Side-chain recognition between an antibody Fv and a radical SAM C-terminal extension domain

The target is a radical SAM C-terminal extension domain-containing protein from Candidatus Epulonipiscium sp., and the sequence used may be just one domain of it. The binder is an antibody Fv with chains VH and VL. Every structure and outcome here reflects a computer model's view of the interface, and none comes from an experiment.

Target sequence: MQKIQRGHGLGEFIDAVLRLKKYNIEICTHLILNLPWDDMTDVVENAKVLSALGINQVKLHALYIVKDTMMADWYQKQLFQIISKEEYIERVVEFLEHLHPDVVVQRLIGRAPEKNTLFTNWQTGWWKIRDAIEHTLEERESYQGKKCSYLNGSAVQKFL

Starting design: VH: EVQLVESGGGLVQPGGSLRLSCAASGFIFDVMLMHWVRQAPGKGLEWVASISTRSGSTSYADSVKGRFTISADTSKNTAYLQMNSLRAEDTAVYYCARSYHLPVKEEYYPSHAMYWGQGTLVTVSS VL: DIQMTQSPSSLSASVGDRVTITCRASQSIDITVAWYQQKPGKAPKLLIYSDDTLKSGVPSRFSGSRSGTDFTLTISSLQPEDFATYYCQQSRFPLTFGQGTKVEIK

Modelled complex:
Amino acid sequence: MQKIQRGHGLGEFIDAVLRLKKYNIEICTHLILNLPWDDMTDVVENAKVLSALGINQVKLHALYIVKDTMMADWYQKQLFQIISKEEYIERVVEFLEHLHPDVVVQRLIGRAPEKNTLFTNWQTGWWKIRDAIEHTLEERESYQGKKCSYLNGSAVQKFL
Amino acid sequence: EVQLVESGGGLVQPGGSLRLSCAASGFIFDVMLMHWVRQAPGKGLEWVASISTRSGSTSYADSVKGRFTISADTSKNTAYLQMNSLRAEDTAVYYCARSYHLPVKEEYYPSHAMYWGQGTLVTVSS
Amino acid sequence: DIQMTQSPSSLSASVGDRVTITCRASQSIDITVAWYQQKPGKAPKLLIYSDDTLKSGVPSRFSGSRSGTDFTLTISSLQPEDFATYYCQQSRFPLTFGQGTKVEIK
């Protein structure tokens, strides 16, 4: 299982995925859906790219901020803001709706580090946020892949 | 709108067998946990069994293990409860219920909040 | 296995009263609780899930809370239509219910 972070240019990410798939290596992608410079369009784009490339697994987590880091300094100086818990839930729901149903979701939000953090999970138990995501899908009568217009799989098959 | 319709209840002698069905409509069956919960006359609710419609994974109450089998047929949107070696204490209204099941591999105990059918009566009597 | 001890087993109250029903879990582990209302001859209806989250369409006079292993359903101002039996349910397999609380309106 190879671990790839989605934080570089899209072309570099695609190239890395295509190289690993050439060797029949299963890929698990880690995503942070509340990066300060991303919006809902970026979230949906990520779901579509991972689906089209045939990524095997994904792990989602929320940004946490460790004390005594550059991110902590920027956060305390209000150079960026963390989106609301409700917006994070919405981003996860939209991500799942656009994600191919064969992509295995390993988690929807990570556990907060126990110490030395300035911000973790909106001071909310990760299970409460996970439950809210599930409830939102249920109320919408929705599921993973509901909005995945590329489910025919033909584009993905070309890379195998 | 979600609808759950139980059938197959009736009168049966001790030691006998009965198969309950739960026909589901108005939701996506293959993203659900399906449950059977029973209520003896004048008594409270007792969970009996559950199945994940996606994975086929099952769980049973100790009182029915080895005698009852839960199953699901996703092509028919139907859950079943096969009840064997029935006893008088199995007499109850049997409710079918469902919970949304988000298939995330991370170990977790979601609320398993249930939405219920109207029930079918099983009477085990000589 | 986790047992849910529900109290009281029954109560009588007047319209407008504040009513509190408690379930206590036998173990201090990660569980969540759902609350159901059941009227005579009817199936249970979900009121609250995940301890304190109100199901859509349920009146705001219903609320849930948690303190350690104690889970509470509160009806802030009892209405005539709230005559029913209430059950808690814990989330870990094997799933278990409280014994029920019958609420009678005077």
């Amino acid at each position: 299982m190879q671990k790839i972070q989605r934080g570089h240019g899209l072309g570099e990410f695609i190239d890395a995925v295509l190289r690993l798939k050439k060797y029949n290596i299963e890929i698990c992608t880690h995503l942070i859906l509340n990066l300060p410079w991303d919006d809902m369009t970026d979230v949906v784009e990520n779901a579509k790219v991972l689906s089209a490339l045939g990524i095997n697994q994904v792990k989602l987590h929320a940004l946490y901020i460790v004390k005594d880091t550059m991110m902590a300094d920027w956060y305390q100086k209000q150079l960026f803001q963390i989106i609301s818990k409700e917006e994070y839930i919405e981003r996860v729901v939209e991500f799942l709706e656009h994600l191919h149903p064969d992509v295995v979701v390993q988690r929807l939000i990570g556990r907060a580090p126990e110490k030395n953090t300035l911000f973790t999970n909106w001071q909310t138990g990760w299970w409460k946020i996970r439950d809210a995501i599930e409830h939102t899908l249920e109320e919408r009568e929705s599921y993973q892949g509901k909005k995945c217009s590329y489910l025919n799989g033909s584009a993905v098959q070309k890379f195998l | 709108e979600v609808q759950l319709v139980e059938s197959g209840g009736g009168l049966v002698q001790p030691g006998g067998s009965l198969r309950l069905s739960c026909a589901a409509s108005g939701f996506i069956f293959d993203v659900m946990l399906m449950h059977w919960v029973r209520q003896a006359p004048g008594k409270g609710l007792e969970w009996v069994a559950s199945i994940s419609t996606r994975s086929g994974s099952t769980s049973y109450a100790d009182s029915v293990k080895g005698r009852f089998t839960i199953s699901a047929d996703t092509s028919k949107n139907t859950a079943y409860l096969q009840m064997n070696s029935l006893r008088a204490e199995d007499t109850a209204v049997y409710y079918c219920a469902r919970s949304y099941h988000l298939p995330v591999k991370e170990e977790y105990y979601p609320s398993h909040a249930m939405y219920w059918g109207q029930g079918t009566l099983v009477t085990v009597s000589s | 296995d986790i047992q849910m001890t529900q109290s009281p087993s029954s109560l009588s109250a007047s319209v407008g009263d504040r009513v509190t029903i408690t379930c206590r879990a036998s173990q201090s582990i990660d569980i969540t609780v759902a609350w159901y209302q059941q009227k005579p001859g009817k199936a249970p209806k979900l009121l609250i899930y995940s301890d304190d989250t109100l199901k859509s369409g349920v009146p705001s006079r219903f609320s849930g809370s948690r303190s350690g292993t104690d889970f509470t359903l509160t009806i802030s101002s009892l209405q005539p239509e709230d005559f029913a039996t209430y059950y808690c349910q814990q989330s870990r397999f094997p799933l278990t219910f409280g014994q029920g609380t019958k609420v009678e309106i005077k």

Numbering runs sequentially along each chain. Binder residues are marked VH or VL, and unmarked residues belong to the target.

The starting design sits against a target helix running from W126 to E139 and the loops nearby. CDR-H3 makes most of the contacts, lying across the helix and forming backbone hydrogen bonds with the loop at V105 and Q106. VH R98 forms a salt bridge with E138, and CDR-H1 reaches Y143. CDR-L2 meets the helix at K128 and D131, while the framework residue VL Y49 rests on H135.

1. The first change is VH Y100K, in CDR-H3. The tyrosine lies against E134, L137 and E138 and hydrogen-bonds to the backbone of S142. For this mutant, predicted binding deteriorates sharply, and the starting design is kept. No reliable pose emerges. Lysine might seem suited to the glutamates, but a flexible chain probably cannot replace a flat ring that covers the helix and holds a hydroxyl at a fixed reach.

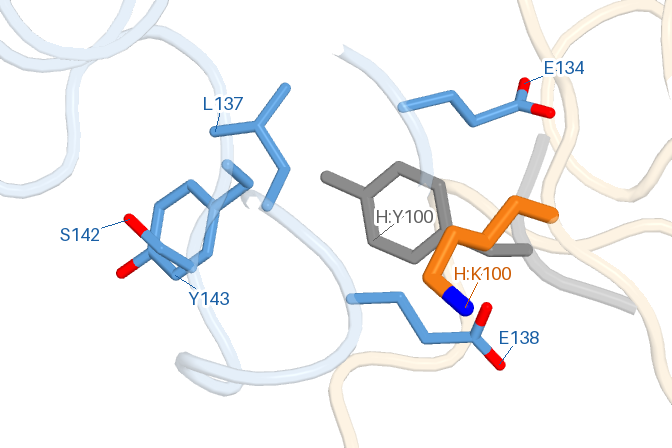
VH Y100K laid onto the earlier design's pose near E134, L137, E138 and S142, with the old side chain gray, the new one orange and target residues blue. The close-ups each come from a single predicted structure, whose polar contacts are dashed; the text counts only contacts that most of the models share.

2. VH Y100K is now combined with VH L102V. The leucine, also in CDR-H3, contacts L96, L108, E134 and L137, and its backbone hydrogen-bonds to R130 and E134. In this binder, the pair is predicted to reduce binding greatly, and it is dropped. The model cannot place the mutant with confidence. Valine has less reach toward the target's leucines, but VH Y100K alone does comparable harm, so valine's own effect is unknown.

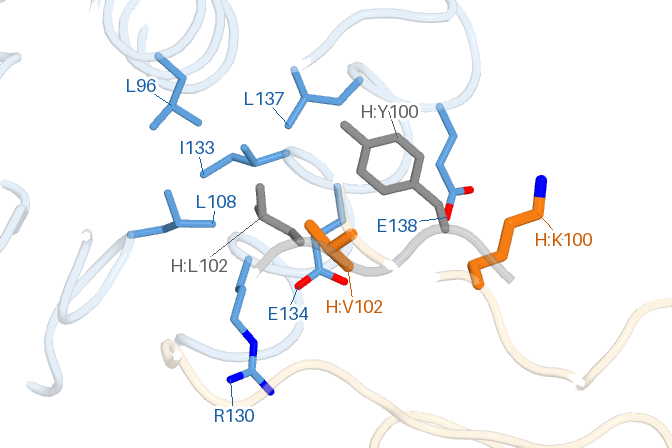
VH L102V and VH Y100K, with L96, L108, R130, E134, L137 and E138.

3. VL S50W alters CDR-L2, where the serine hydrogen-bonds to D131 through its side chain and to K128 through its backbone. Here the change lowers predicted binding steeply, and the serine stays. The binding mode becomes uncertain. A bulky indole probably does not fit where a small hydroxyl approaches the helix so closely.

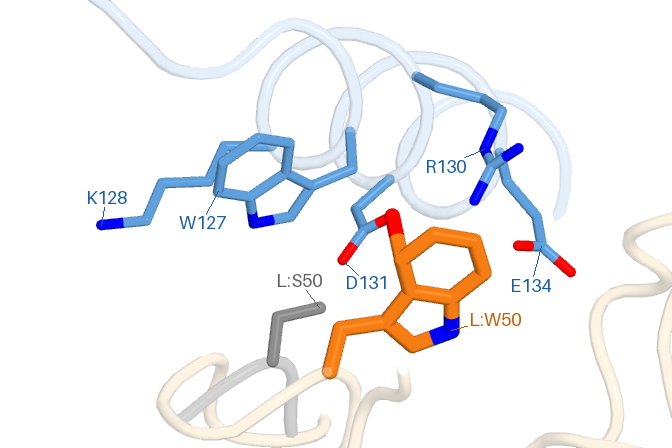
VL S50W, with W127, K128, R130, D131 and E134.

4. VH Y100V puts a small, branched side chain in place of the ring that covers E134, L137 and E138. Put simply, the change is expected to make the binder stick far less tightly, and it is set aside. No dependable pose is found. Hydrophobic character alone seems insufficient, since valine covers less surface and cannot hydrogen-bond to S142 through its side chain.

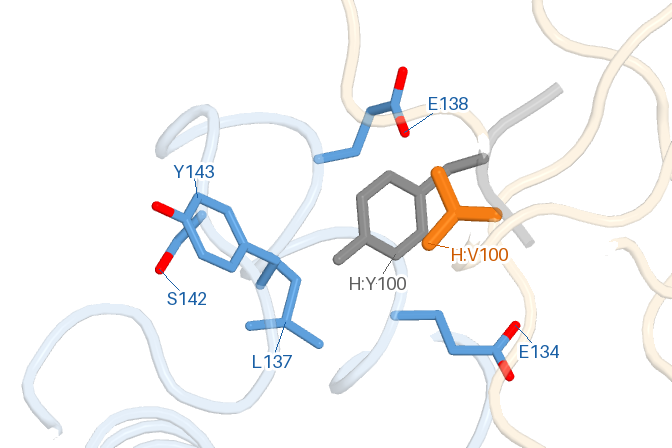
VH Y100V, with E134, L137, E138, S142 and Y143.

5. VH P103L and VH Y108F both fall in CDR-H3. The proline only grazes V105, while the tyrosine rests on W126 and R130. In this mutant, the modelled interaction is about as strong as before, and the starting design remains the reference. The leucine still just grazes V105. The phenylalanine contacts R111 and W126, with a backbone hydrogen bond to R130. VH Y109 gains contact with W127 and R130, while VH V104 loses V105 and R107. The loop appears to trade one set of contacts for another.

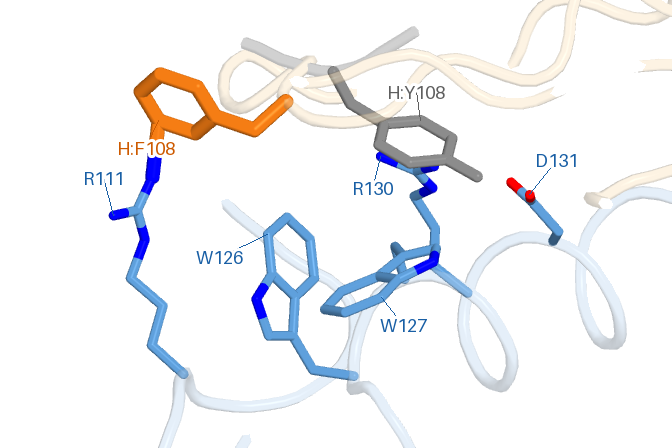
VH Y108F, with R111, W126, W127 and R130.

6. VL D52F replaces the CDR-L2 aspartate that forms a salt bridge with K128. Next to the best design so far, this mutant is predicted to bind worse, and it is not retained. Its placement on the target is unresolved. The likely cost is the charge pair, as a neutral ring is a poor substitute for a carboxylate beside lysine.

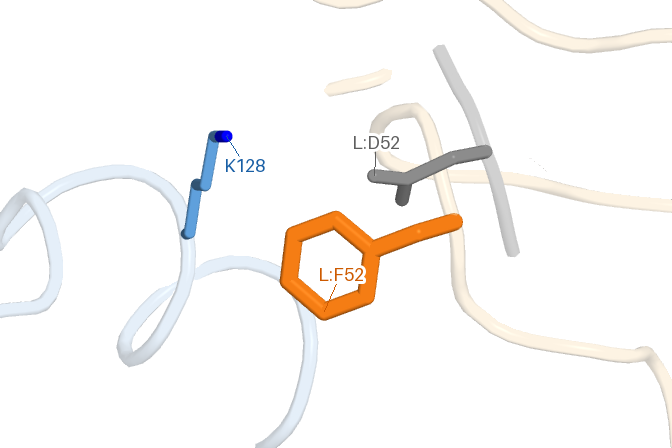
VL D52F, with K128.

7. VH V104Y enlarges a CDR-H3 residue that nestles against V105, R107 and L108. For this mutant, binding to the target probably deteriorates, so valine is kept. The model settles on no clear arrangement. Tyrosine may crowd the target loop and disturb the neighboring backbone hydrogen bonds of VH K105 and VH E106.

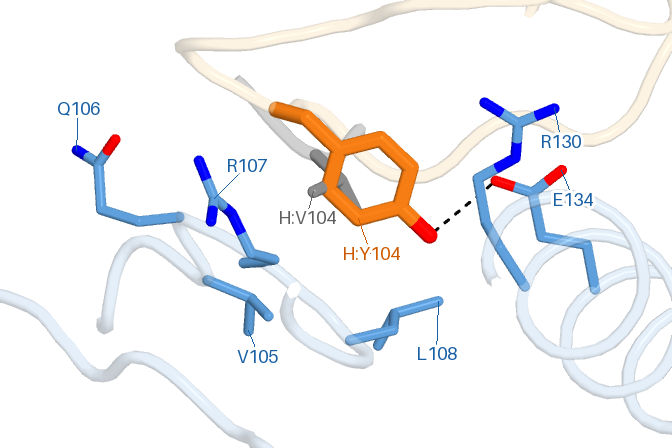
VH V104Y, with V105, Q106, R107 and L108.

8. VH Y100D puts a short acid where the tyrosine spans the helix and reaches S142. In this binder, the change greatly reduces computed binding and is discarded. No trustworthy pose results. Repulsion from E134 and E138 may contribute, but positive and neutral replacements also fare badly, so loss of the tyrosine itself is the simpler explanation.

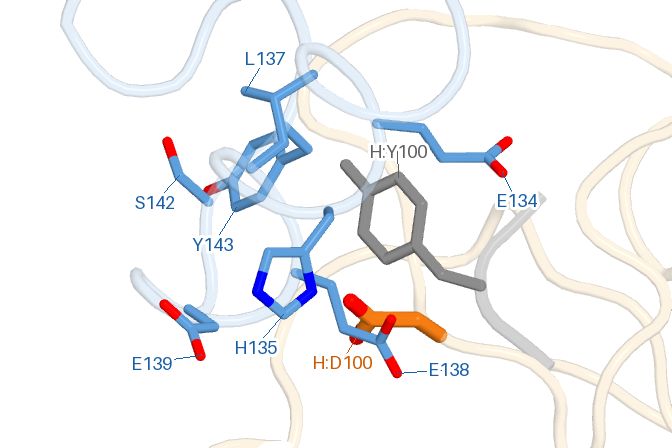
VH Y100D laid onto the earlier design's pose, with E134, L137, E138 and S142.

9. VH R54S, in CDR-H2, is paired with VH Y108A. The arginine only brushes P101, and the tyrosine lies against W126 and R130. Here the changes keep predicted binding roughly steady, and neither is adopted. The serine makes no lasting contact, and the alanine scarcely reaches W126. VH E107 gains a salt bridge with R130, while VH E106 stops resting against R107. A ring at VH 108 thus seems dispensable, perhaps because a neighbor can take over at R130.

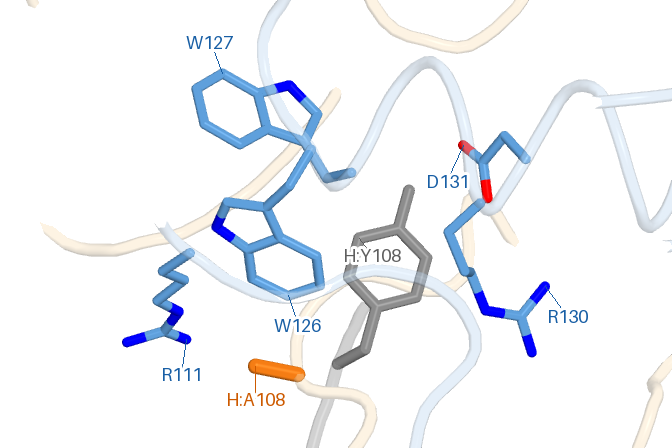
VH Y108A, with R111, W126, W127 and R130.

10. VH V31I in CDR-H1 comes with VH M114K in CDR-H3. The valine makes only glancing contact with Y143, and the methionine has no consistent partner on the target. Put simply, the pair is predicted to make the binder stick more tightly, and this mutant becomes the best design so far. The isoleucine now rests against Y143 and the lysine lightly touches E138, although VH Y115 loses its contact with E138. An extra methyl group may fill a gap, and a positive charge should suit the acidic end of the helix. Neither change is tried alone, so the credit cannot be divided.

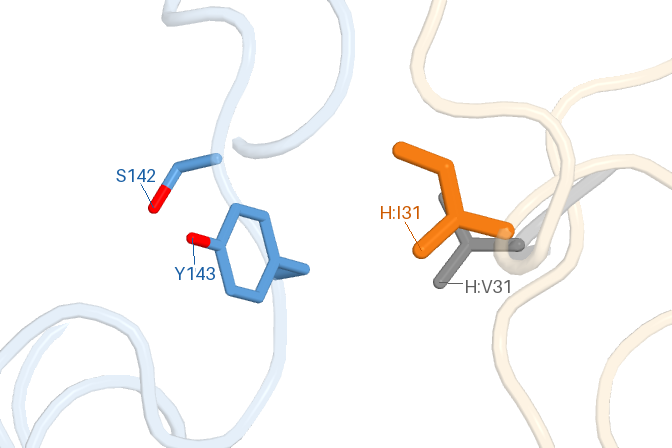
VH V31I, with S142 and Y143.

11. On this new background, VL I31F alters a CDR-L1 residue that only skims W127. In this mutant, the modelled interaction is strengthened, and the change is carried forward with the previous two. The phenylalanine still only skims W127, so its own contacts do not explain the gain. Elsewhere, VH E107 gains contact with R107 and R111 and a backbone hydrogen bond to R130, while VH L102 loses its contact with L137 and its hydrogen bond to R130. The ring may act indirectly, by shifting how CDR-H3 sits.

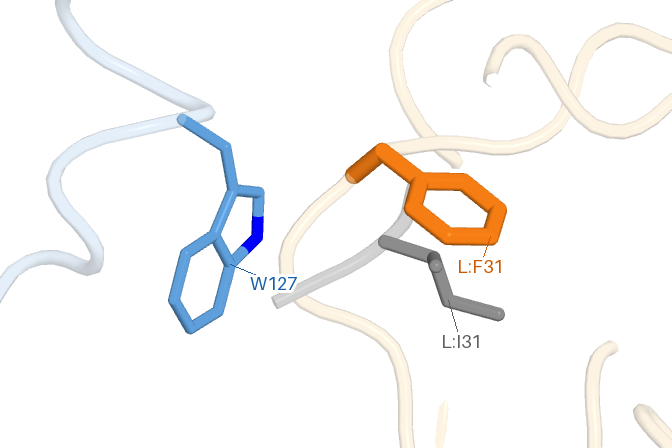
VL I31F, with W127.

12. VH Y109F removes a hydroxyl in CDR-H3. In the best design so far, this tyrosine lies against W126 and R130, and its backbone hydrogen-bonds to R130. Next to that design, the mutant is expected to bind worse, and it is left behind. The phenylalanine hardly reaches R130. VH E107 loses packing against R111 and R130, and VH S111 loses its backbone bond to E134, although VH L102 regains L137. The hydroxyl may help position the loop, though it has no evident hydrogen-bond partner on the target.

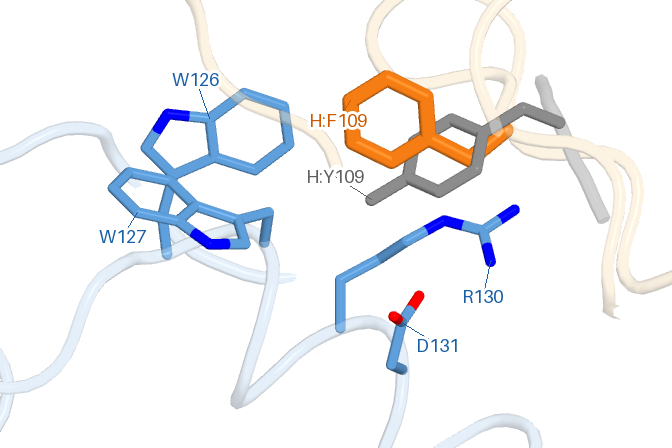
VH Y109F, with W126, W127, R130 and D131.

13. VH Y109F, at the residue facing W126 and R130, is joined by VL D30Y, replacing a CDR-L1 aspartate that contacts W126 and W127. For this mutant, binding probably deteriorates, and both changes are dropped. The new tyrosine touches the same tryptophans, but the phenylalanine has no stable contact. VH L102 gains backbone hydrogen bonds, while VH S111 loses one to E134 and VH H112 loses its bond to E138. An aromatic partner for the tryptophans apparently does not offset VH Y109F.

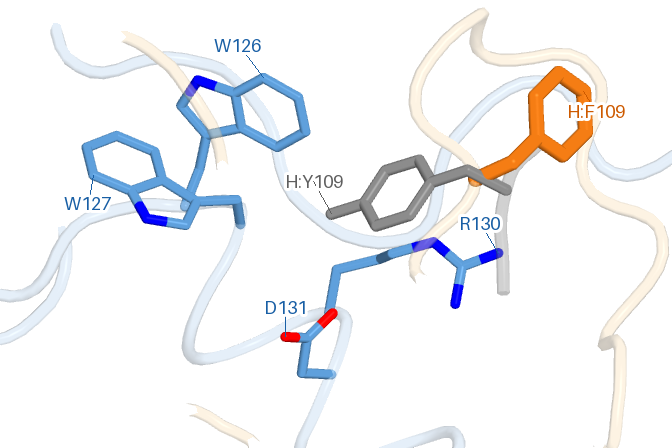
VH Y109F, with W126, W127, R130 and D131.

14. VH Y100V and VH Y109L replace two rings, one covering E134, L137 and E138 and the other W126 and R130. In this binder, the pair is predicted to reduce binding severely, so both tyrosines remain. The model offers no convincing pose. VH Y100V alone was very damaging in the starting design and could account for this, leaving the leucine's effect unclear.

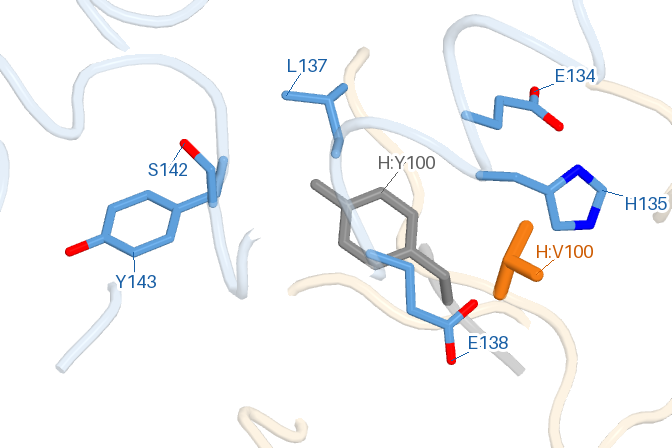
VH Y100V, with E134, H135, L137, E138 and S142.

15. VH S111G in CDR-H3 is combined with VL I29G in CDR-L1. The serine hydrogen-bonds to E134 through both side chain and backbone, while the isoleucine has no regular target contact. Here the changes lower predicted binding and are not kept. VH G111 lets go of the target, VL G29 just brushes W127, and VL D30 gains a hydrogen bond to W126. VH E107 loses its salt bridge with R111. The missing bonds to E134 are a plausible cause, but either glycine could also loosen its loop.

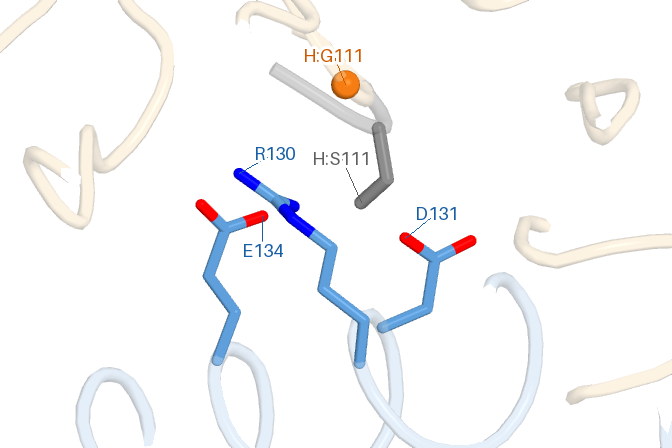
VH S111G, with R130, D131 and E134.

16. VH E106G accompanies VH Y109F. The glutamate forms salt bridges with K59 and R107 and pairs its backbone with Q106, while the tyrosine faces W126 and R130. Put simply, the mutant is expected to stick less tightly, and it is passed over. The glycine has no persistent contact, and VH V104 slips from V105 and R107, though VH R54 and VH L102 gain contacts. This time the phenylalanine keeps the tyrosine's contacts. Losing the salt bridges may matter, but VH Y109F is unfavorable alone, so the cause is not isolated.

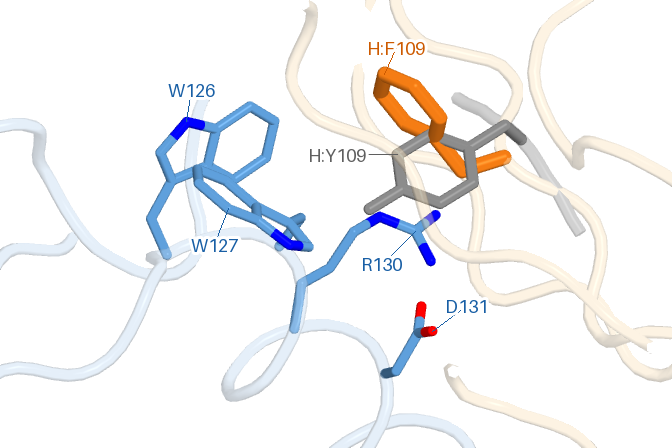
VH Y109F, with W126, W127, R130 and D131.

17. VH Y100V is paired with the framework change VL Y49F. The VH tyrosine covers E134, L137 and E138, and the VL tyrosine both rests on and hydrogen-bonds to H135. In this mutant, the computed interaction is greatly weakened, and the best design so far stands. The pose cannot be assigned with confidence. Phenylalanine lacks the hydroxyl for bonding to H135, but the large effect of VH Y100V probably masks any cost.

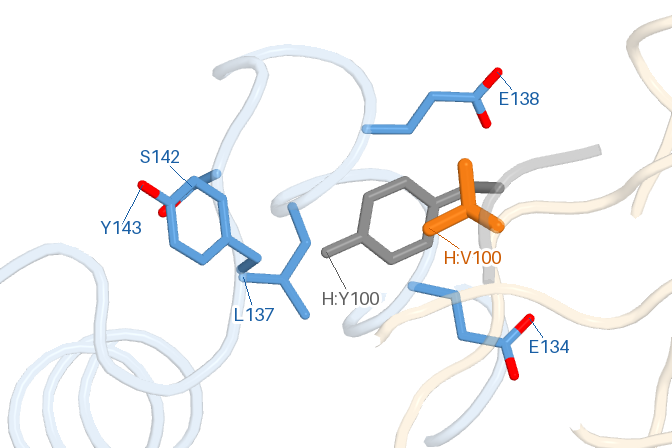
VH Y100V, with E134, L137, E138, S142 and Y143.

The best design overall is mutant 11, which carries VH V31I, VH M114K and VL I31F. It is predicted to bind far better than the starting design, and its interface is modelled with moderate confidence.

Final design: VH: EVQLVESGGGLVQPGGSLRLSCAASGFIFDIMLMHWVRQAPGKGLEWVASISTRSGSTSYADSVKGRFTISADTSKNTAYLQMNSLRAEDTAVYYCARSYHLPVKEEYYPSHAKYWGQGTLVTVSS VL: DIQMTQSPSSLSASVGDRVTITCRASQSIDFTVAWYQQKPGKAPKLLIYSDDTLKSGVPSRFSGSRSGTDFTLTISSLQPEDFATYYCQQSRFPLTFGQGTKVEIK

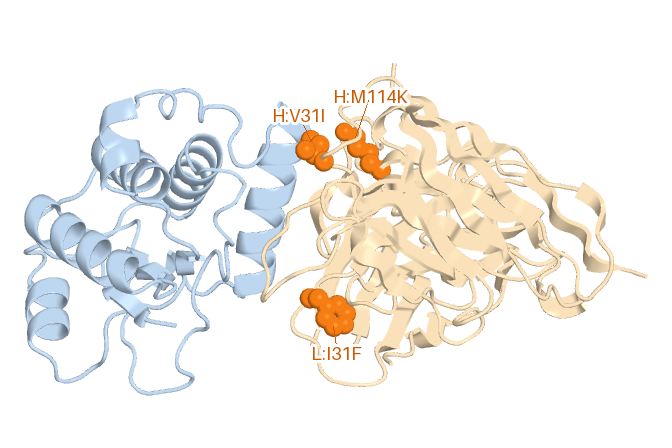
The whole final complex, with the target pale blue, the binder pale orange and the side chains that differ from the start as orange spheres.

The predictions favor a binder that covers the helix from W126 to E139 while holding the loop around V105 to R107. The clearest preference is for tyrosine at VH 100, lying over E134, L137 and E138 and bonding to S142. Tyrosine is also preferred to phenylalanine at VH 109, beside W126 and R130. Tight spots favor small side chains, namely serine at VL 50 against D131 and valine at VH 104 against the target loop.

The favored charges complement the target's. Aspartate at VL 52 meets K128. In the final model, VH E106 pairs with K59 and R107, VH E107 with R111, VH R98 with E138 and VH K114 with E139, and VH S111 hydrogen-bonds to E134, although none of these is tested alone. At the rim, the predictions favor phenylalanine at VL 31 near W127, and isoleucine at VH 31 against Y143 in combination with VH K114. VH 108 appears tolerant in the starting design.

The changes to avoid, by these predictions, are lysine, valine or aspartate at VH 100, loss of the hydroxyl at VH 109, and large rings at VL 50, VL 52 or VH 104. Glycines at VH 106 and VH 111 are also suspect, though each is seen only alongside another change.